Scientist: The target is a putative pterin-4-alpha-carbinolamine dehydratase from Actinomycetes: MSKRTLLTEDEIAAGLAALPDWQREGGAIRRTAETADFRTAIRVVDQVAEAAEELDHHPDIDIRWRTLTFVLSTHSAGGLTGLDLTMAARIDRSLREA

The starting nanobody is: QVQLVESGGGLVQAGGSLRLSCAASGYISDIFFMGWFRQAPGKEREGVAAMLFEDDYPLYADSVKGRFTISRDKGKNTVYLQMDSLKPEDTATYYCAALWYLDDPNVSLQWGQGTQVTVSS

A model of the two together, with the target as the first chain:
């Protein structure tokens, strides 16, 4: 697992420019999104779970009806790594396709 | 050892078009994005357009939507920025950037040398 080195500030800035719906919060990034209905929200969560298992990297997920909030950080590294960028892009893809 | 090779800048009249290209020299795999940033004198560097390689999803700054189009050559690590309806406000140095994953637990970020785009009124 080669993805535990903290991103530099330049890497974070460049990565987040490519993830415009994500906001940096301390050592984490966060996105909130609404889906069409609750069933769609659960389907998105299931897709995100599949990606998280493939990467062995899991977001915090908050489900409030059809509003989803995702928080990503790499706790073992104490901040953001390339895994957080990959997972954020996977989450974005699931939300776009829903 | 990766270098980004940019081309396509120049001087153009307002309303005109330019096409930028950026090719990665050397071996790259697992690219997160390739894209374009720009910087005008006295201003901070800003994102212009990027291609997310996960699903070939294009991203654009609001100021260029509808005028600029990013594309990639699937057989190569090359991205293109078609810039139409250029305005004097688009004048800047345009930098290609690529961010990709390494076998080690980090990423690599590389910037091109920059190519000047000047739009005269």
């Amino acid at each position: 697992m080669s993805k535990r080195t903290l991103l530099t500030e330049d890497e974070i800035a460049a990565g987040l420019a490519a993830l415009p719906d994500w906001q940096r919060e301390g050592g984490a990034i966060r996105r909130t999104a609404e889906t069409a209905d609750f069933r769609t929200a659960i389907r998105v969560v299931d897709q995100v779970a599949e990606a998280a298992e493939e990467l062995d990297h899991h977001p915090d997920i908050d489900i409030r009806w059809r509003t989803l909030t995702f928080v990503l950080s790499t706790h073992s590294a104490g901040g953001l790594t390339g895994l957080d960028l990959t997972m954020a892009a996977r989450i974005d893809r699931s939300l776009r396709e829903a | 050892q990766v270098q980004l090779v940019e081309s396509g800048g120049g001087l153009v009249q307002a309303g005109g078009s330019l096409r930028l290209s950026c090719a990665a020299s050397g071996y790259i795999s697992d690219i997160f994005f390739m894209g374009w940033f720009r910087q005008a004198p006295g201003k901070e560097r800003e994102g212009v357009a990027a291609m997310l390689f996960e699903d070939d999803y294009p991203l654009y700054a609001d100021s260029v939507k509808g005028r600029f189009t990013i594309s990639r050559d699937k057989g190569k690590n090359t991205v293109y920025l078609q810039m139409d309806s250029l305005k004097p406000e688009d004048t800047a140095t345009y930098y290609c950037a690529a961010l990709w994953y390494l076998d080690d637990p980090n990423v690599s970020l590389q910037w091109g040398q920059g190519t000047q785009v000047t739009v005269s009124s």

Every structure and outcome here reflects a computed prediction of the interface rather than a laboratory measurement.

What happens in the first round, with F32L+L99N?

Colleague: The pair is predicted to impair binding severely. The binder's Phe32, in CDR1, lies against target Leu19, Leu85 and Ala89, while its Leu99, in CDR3, meets target Glu11 and Leu85. The variant cannot be placed reliably, perhaps because smaller or polar side chains cover this mostly hydrophobic patch poorly. The starting design remains the parent.

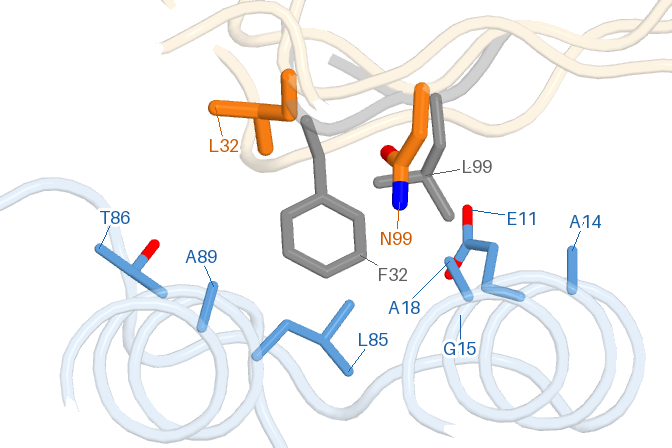
F32L+L99N is overlaid on the parent's pose near target Glu11, Leu85 and Ala89, with old side chains gray, new ones orange and target residues blue. Each close-up shows one of several predicted models, with close polar atoms joined by dashes; only those that persist from model to model count as bonds in the text.

Scientist: And L52T+D103N?

Colleague: Predicted binding is again greatly impaired, with no dependable pose. In the parent, CDR2's Leu52 only grazes target Ala18, and CDR3's Asp103 has no consistent partner, so the contacts don't explain the loss.

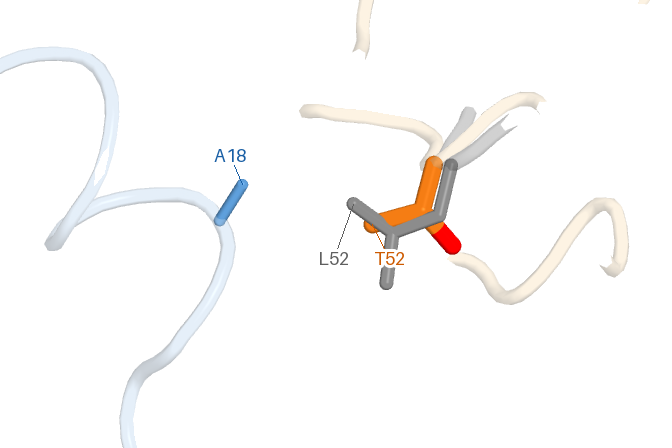
L52T is shown beside target Ala18.

Scientist: What about L52R+E54N, both in CDR2?

Colleague: This is predicted to improve binding, and it becomes the parent. The binder's Arg52 hydrogen-bonds to the target's Ala18 backbone, rests against its Ala89 and Asp92, and forms a salt bridge with that aspartate, despite the target's positive Arg96 nearby. Binder Asn54 gives up glutamate's salt bridges to target Arg90 and Arg93 and merely brushes Ala89. Arginine's reach plausibly outweighs that loss, though neither substitution appears alone.

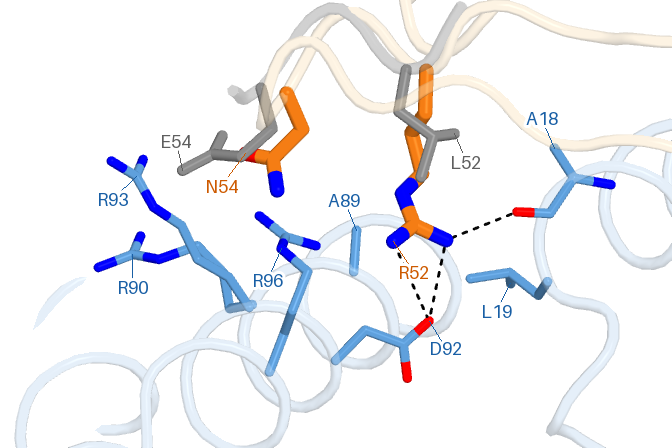
L52R+E54N is shown with target Ala18, Ala89, Arg90, Asp92, Arg93 and Arg96.

Scientist: How does R52L+N106S compare?

Colleague: It is expected to impair binding sharply. Binder Leu52 loses arginine's hydrogen bond and salt bridge, while CDR3's Ser106, like asparagine, only skims target Thr5. The binder's Leu99 and Pro105 also lose target Leu85 and Thr81, respectively. Removing arginine seems the likelier cause, and the parent keeps it.

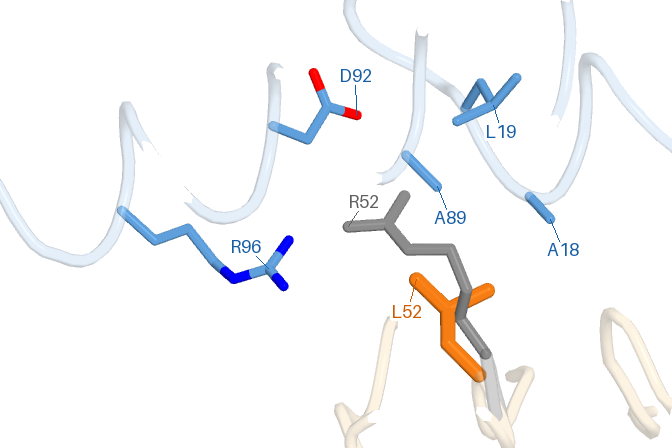
R52L appears near target Ala18, Ala89 and Asp92.

Scientist: What does D55L+Y57H do?

Colleague: It heavily impairs modelled binding. Both parent residues engage target Arg96 from CDR2, Asp55 through a salt bridge and Tyr57 through packing. The variant's placement is uncertain, but losing the negative charge and the larger ring may loosen that hold.

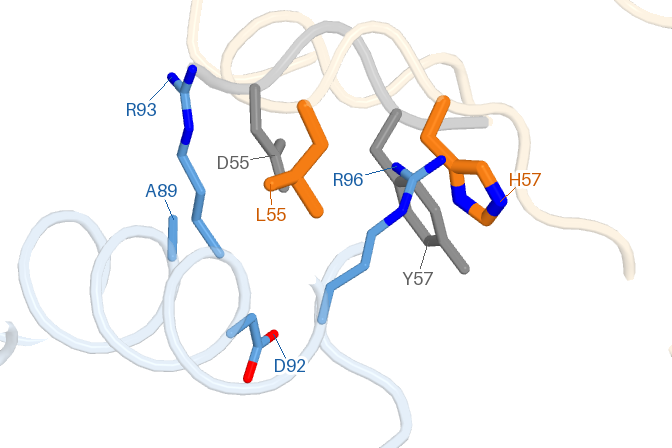
D55L+Y57H is drawn with target Arg93 and Arg96.

Scientist: And F32I+L59M?

Colleague: A large impairment of binding is predicted, with no trustworthy pose. The parent's Phe32 covers target Leu19 and Leu85, and its Leu59, in CDR2, covers target Ala18 and Pro20. Both replacements are hydrophobic, suggesting that shape matters too.

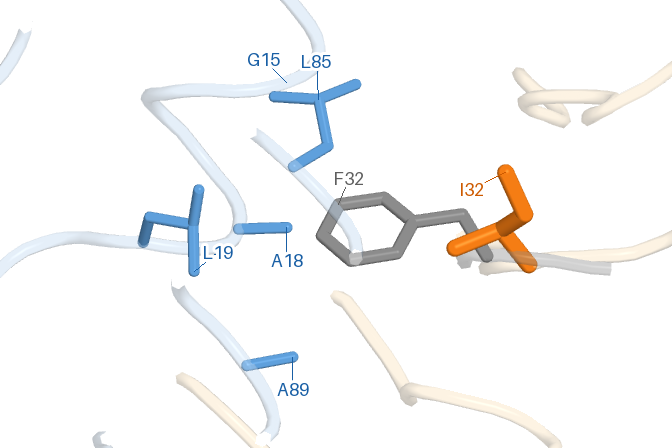
F32I is overlaid on the parent's pose beside target Leu19 and Leu85.

Scientist: What comes of F32K+Y57D?

Colleague: Binding is predicted to be badly impaired, and no clear arrangement emerges. Binder Lys32 would bring charge to the target's leucines. Binder Asp57 might complement target Arg96, but it removes the ring that lies against it.

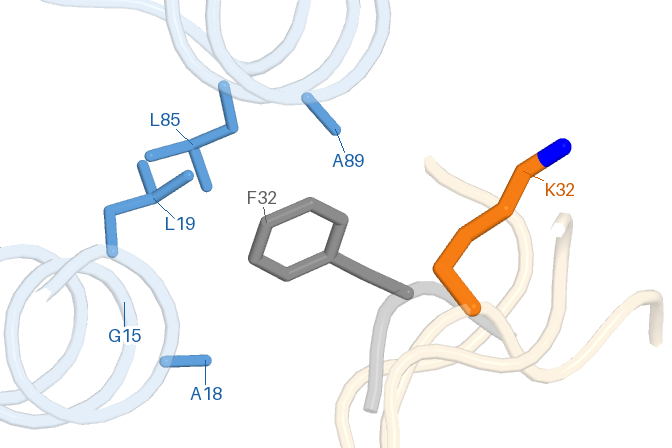
K32 from F32K is overlaid on the parent's pose near target Leu19, Leu85 and Ala89.

Scientist: How about N54F+L99A?

Colleague: This round strongly impairs predicted binding. The parent's Asn54 hardly reaches target Ala89, whereas its Leu99 sits against target Glu11 and Leu85. Alanine could leave a gap and phenylalanine could crowd its neighbors, but without a reliable pose both are guesses.

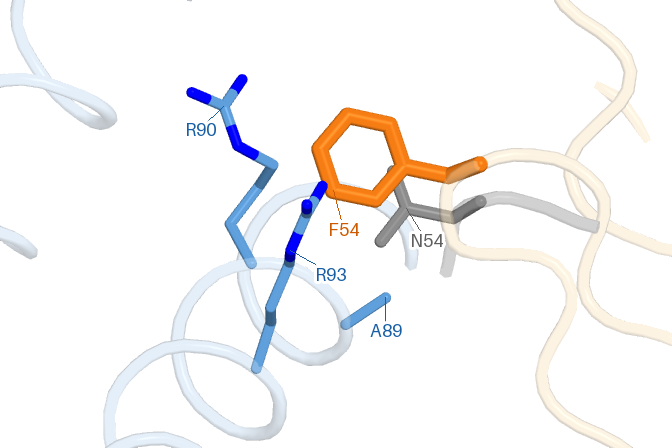
N54F is shown with target Ala89, Arg90 and Arg93.

Scientist: And Y57H+Y101W?

Colleague: Together they are predicted to impair binding greatly. Binder His57 still meets target Arg96, and CDR3's Trp101 keeps tyrosine's contact with target Gly82 and hydrogen bond to Thr86. However, binder Leu99 loses target Leu85, and binder Pro105 loses target Thr81 and its backbone hydrogen bond with Gly82. The bulkier ring may displace CDR3.

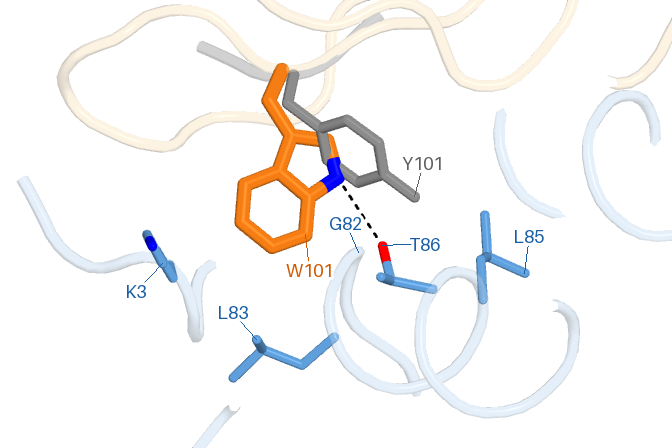
Y101W appears beside target Gly82, Leu85 and Thr86.

Scientist: What follows from F33Y+L59N?

Colleague: Modelled binding is severely impaired. CDR1's Tyr33 stays against target Ala14 and Ala18, adding a hydrogen bond to the Ala14 backbone, and binder Asn54 gains hydrogen bonds too. But binder positions 59, 37 and 99 lose target Ala18, Ala17 and Leu85, respectively. The extra polar contacts apparently cannot replace that hydrophobic packing.

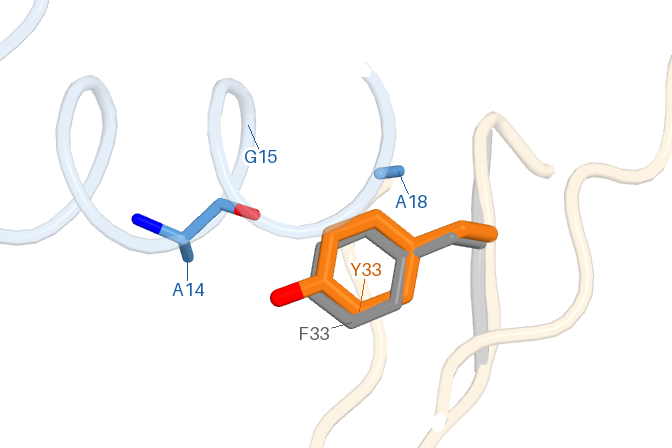
F33Y is drawn with target Ala14, Gly15 and Ala18.

Scientist: What about Y57K+D104A?

Colleague: The prediction is a major impairment of binding, with the pose unresolved. Binder Lys57 would put a positive charge where tyrosine meets target Arg96, so repulsion is plausible. The parent's Asp104, in CDR3, only grazes target Leu83.

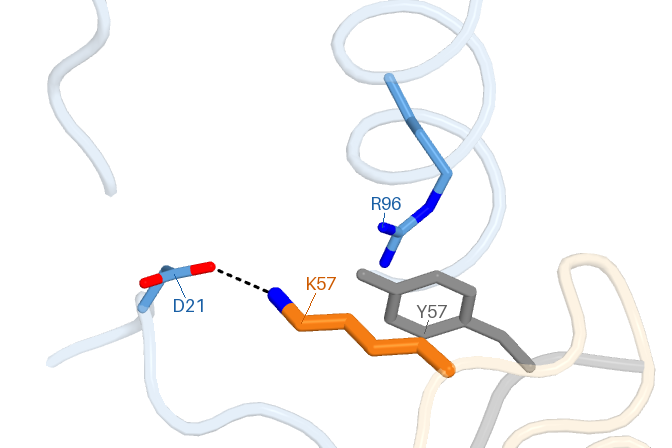
Y57K is shown near target Asp21 and Arg96.

Scientist: And F32L+P105E?

Colleague: That is expected to impair binding steeply. Binder Leu32 meets target Thr86 instead of Leu19 and Leu85. CDR3's Pro105 nestles among target Thr5, Thr81 and Leu83, with a backbone hydrogen bond to Gly82, whereas glutamate there rests only against target Ser2. Binder Leu99 and Val107 also lose contacts, suggesting that proline's rigid ring helps organize the loop.

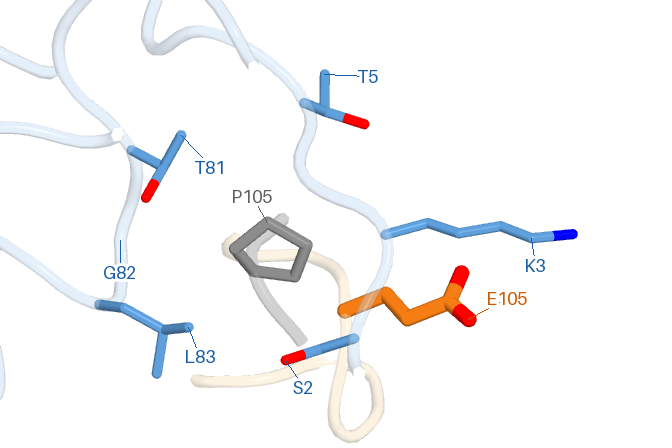
P105E appears with target Ser2, Thr5, Thr81, Gly82 and Leu83.

Scientist: How does V107H+L109H fare, in CDR3?

Colleague: Predicted binding is heavily impaired. The parent's Val107 contacts target Leu7 and Glu11, and its Leu109 spans target Asp10, Glu11 and Ala14. Binder His107 just brushes Glu11, and His109 retains only Asp10. Framework Phe37 also loses target Ala14 and Ala17. Despite its acidic residues, this surface seems to suit aliphatic side chains.

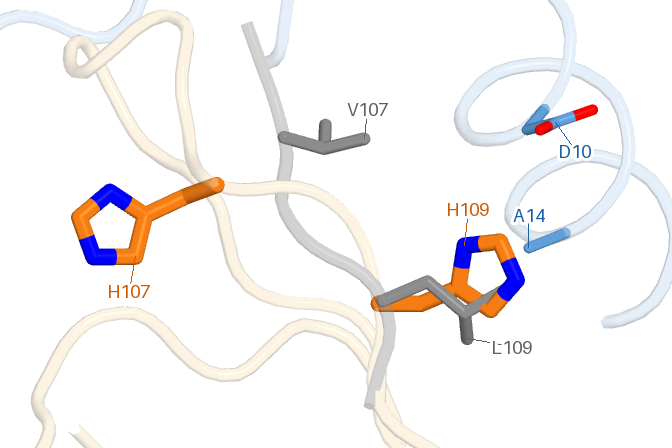
V107H+L109H is shown near target Asp10 and Ala14, with the parent overlaid on the new pose.

Scientist: What of N106H+L109K?

Colleague: It too is predicted to impair binding greatly. Binder His106 settles against target Thr5, and binder Lys109 gains a salt bridge to target Asp10 while losing Glu11. Yet the binder's Phe37 again loses both alanines, and its Leu99 loses target Leu85. The charge pair may come at the cost of the surrounding fit.

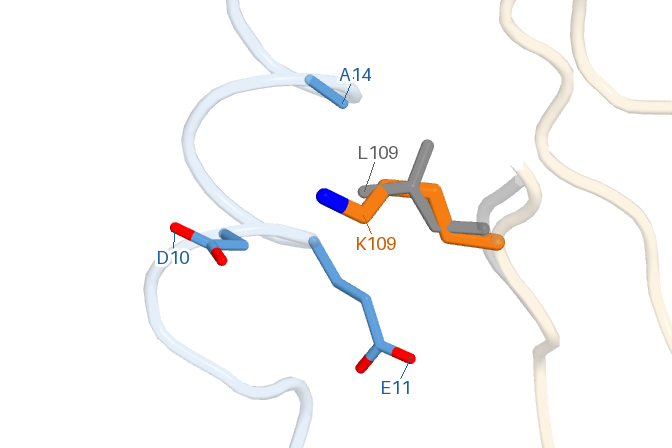
L109K is drawn beside target Asp10, Glu11 and Ala14.

Scientist: And L102I+D104G, in CDR3?

Colleague: Binding is predicted to improve, so both join the parent. Binder position 102 has no persistent target contact with either side chain. Binder Gly104 turns a glancing contact with target Leu83 into a hydrogen bond between backbones. Glycine's flexibility may permit that approach, though isoleucine could contribute indirectly.

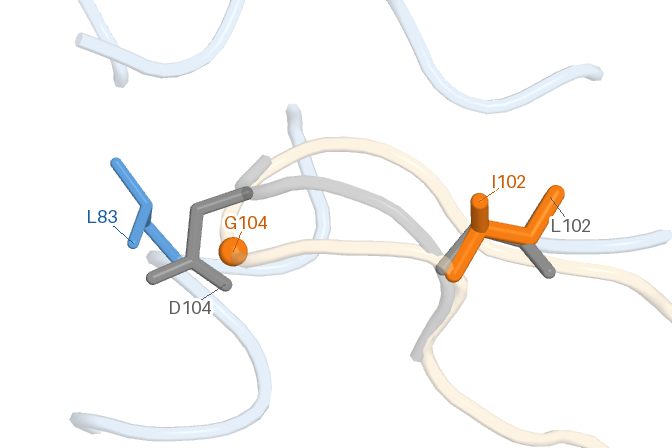
L102I+D104G is shown with target Leu83.

Scientist: What does F33Y+L109R give?

Colleague: It sharply impairs computed binding and leaves no credible pose. The parent's Phe33 and Leu109 both touch target Ala14. Adding a hydroxyl and a long charged side chain around that small nonpolar residue may spoil the fit.

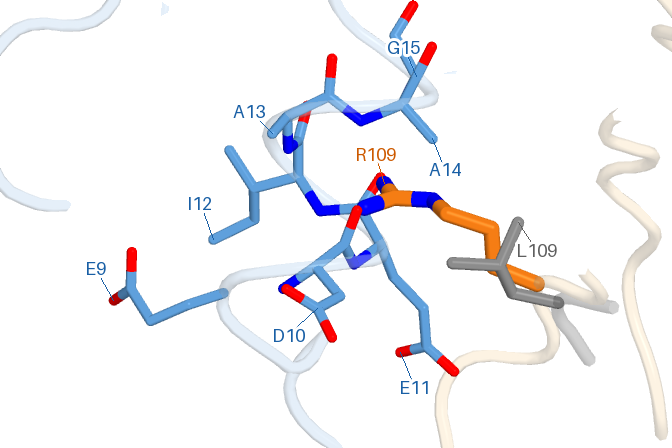
L109R is overlaid on the parent's pose near target Asp10, Glu11 and Ala14.

Scientist: How about N54E+Y101F?

Colleague: This round improves predicted binding, and both substitutions carry forward. Where asparagine made only light contact, the binder's restored Glu54 lies against target Ala89 and forms a salt bridge with Arg90. Binder Phe101 keeps target Gly82 but loses the hydrogen bonds to Thr86, which therefore seem dispensable. Binder Phe32, Asp55 and Asn106 also gain contacts with target Ala89, Arg93 and Thr5, respectively. The two contributions cannot be separated.

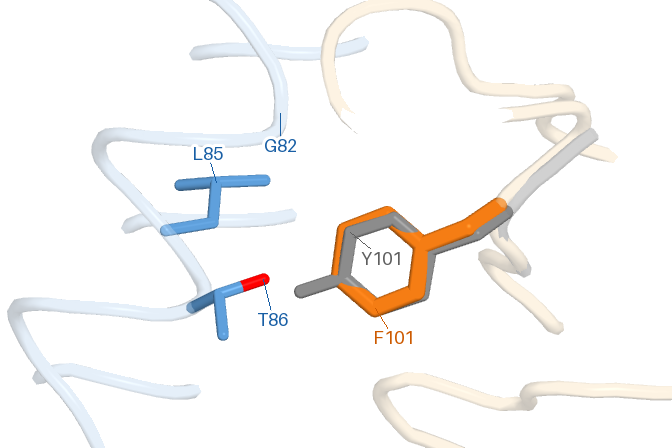
Y101F appears beside target Gly82, Leu85 and Thr86.

Scientist: And E54W+D55E?

Colleague: These are predicted to impair binding, though less drastically than the earlier setbacks. Binder Trp54 contacts target Leu19 and Ala89 but forfeits the Arg90 salt bridge. Binder Glu55 keeps the bridge to target Arg96 but loses packing against Arg93. The binder's Arg52 and Phe32 lose packing too, possibly crowded by tryptophan.

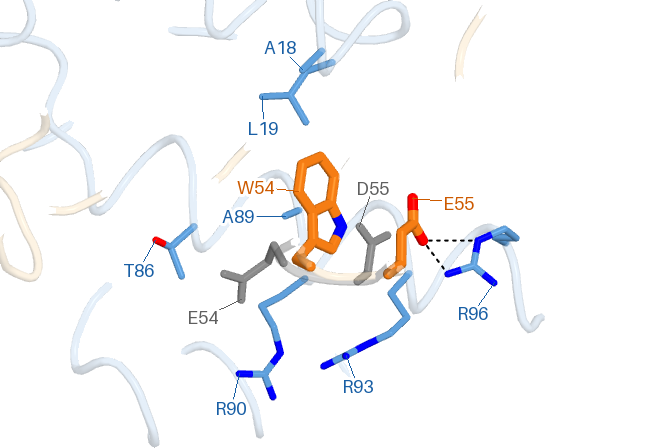
E54W+D55E is drawn with target Leu19, Ala89, Arg90, Arg93 and Arg96.

Scientist: What happens with R52N+N106D?

Colleague: Expected binding is severely impaired. Binder Asn52 only skims target Ala89, apparently too short to reproduce arginine's bonds to Ala18 and Asp92. Binder Asp106 loses asparagine's hydrogen bonds to the target backbone at Arg4 and Thr5, perhaps because its side chain cannot donate them. The parent stays.

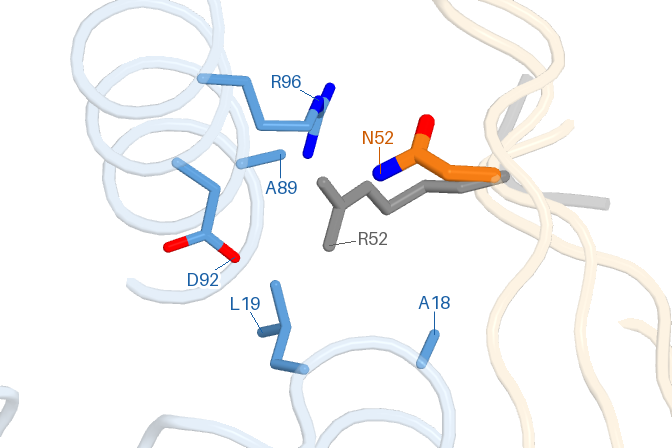
R52N is shown near target Ala18, Ala89 and Asp92.

Scientist: Which design is best overall?

Colleague: The one carrying L52R+Y101F+L102I+D104G, with position 54 back at glutamate. It is predicted to bind far better than the start, and its interface is modelled with confidence.

Its sequence is: QVQLVESGGGLVQAGGSLRLSCAASGYISDIFFMGWFRQAPGKEREGVAAMRFEDDYPLYADSVKGRFTISRDKGKNTVYLQMDSLKPEDTATYYCAALWFIDGPNVSLQWGQGTQVTVSS

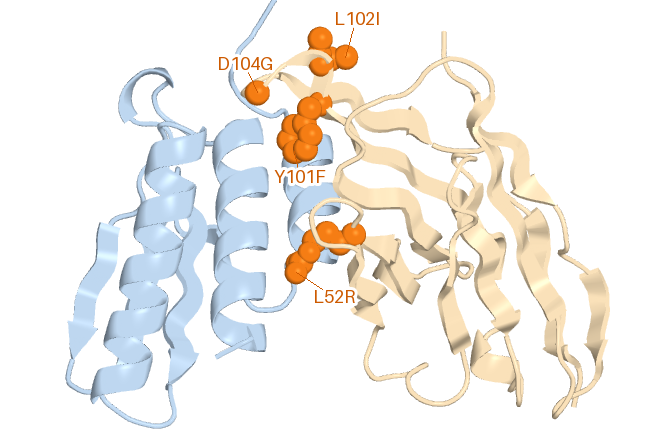
The whole final complex shows the target in pale blue and the binder in pale orange, with side chains that differ from the start as orange spheres.

Scientist: So what does this target want from a binder?

Colleague: The predictions favor close-fitting hydrophobic side chains over the target's helices, around Ala14, Ala18 and Leu85. On the binder, that means phenylalanines at 32, 33 and 37, leucines at 59, 99 and 109, and Val107.

In CDR2 they favor complementary charges, with binder Arg52, Glu54 and Asp55 facing target Asp92, Arg90 and Arg96, respectively, and binder Tyr57 also against Arg96. In CDR3 they favor Phe101 beside target Gly82, and the binder's Gly104, Pro105 and Asn106 for hydrogen bonds to the target's backbone.

Because the substitutions come in pairs, each preference is an inference. Still, the predictions argue against shrinking the hydrophobic residues or making them polar, shortening Arg52, replacing Tyr57 or Pro105, and putting tryptophan at binder position 54 or 101. They also disfavor gaining a hydrogen bond or salt bridge at the expense of hydrophobic packing.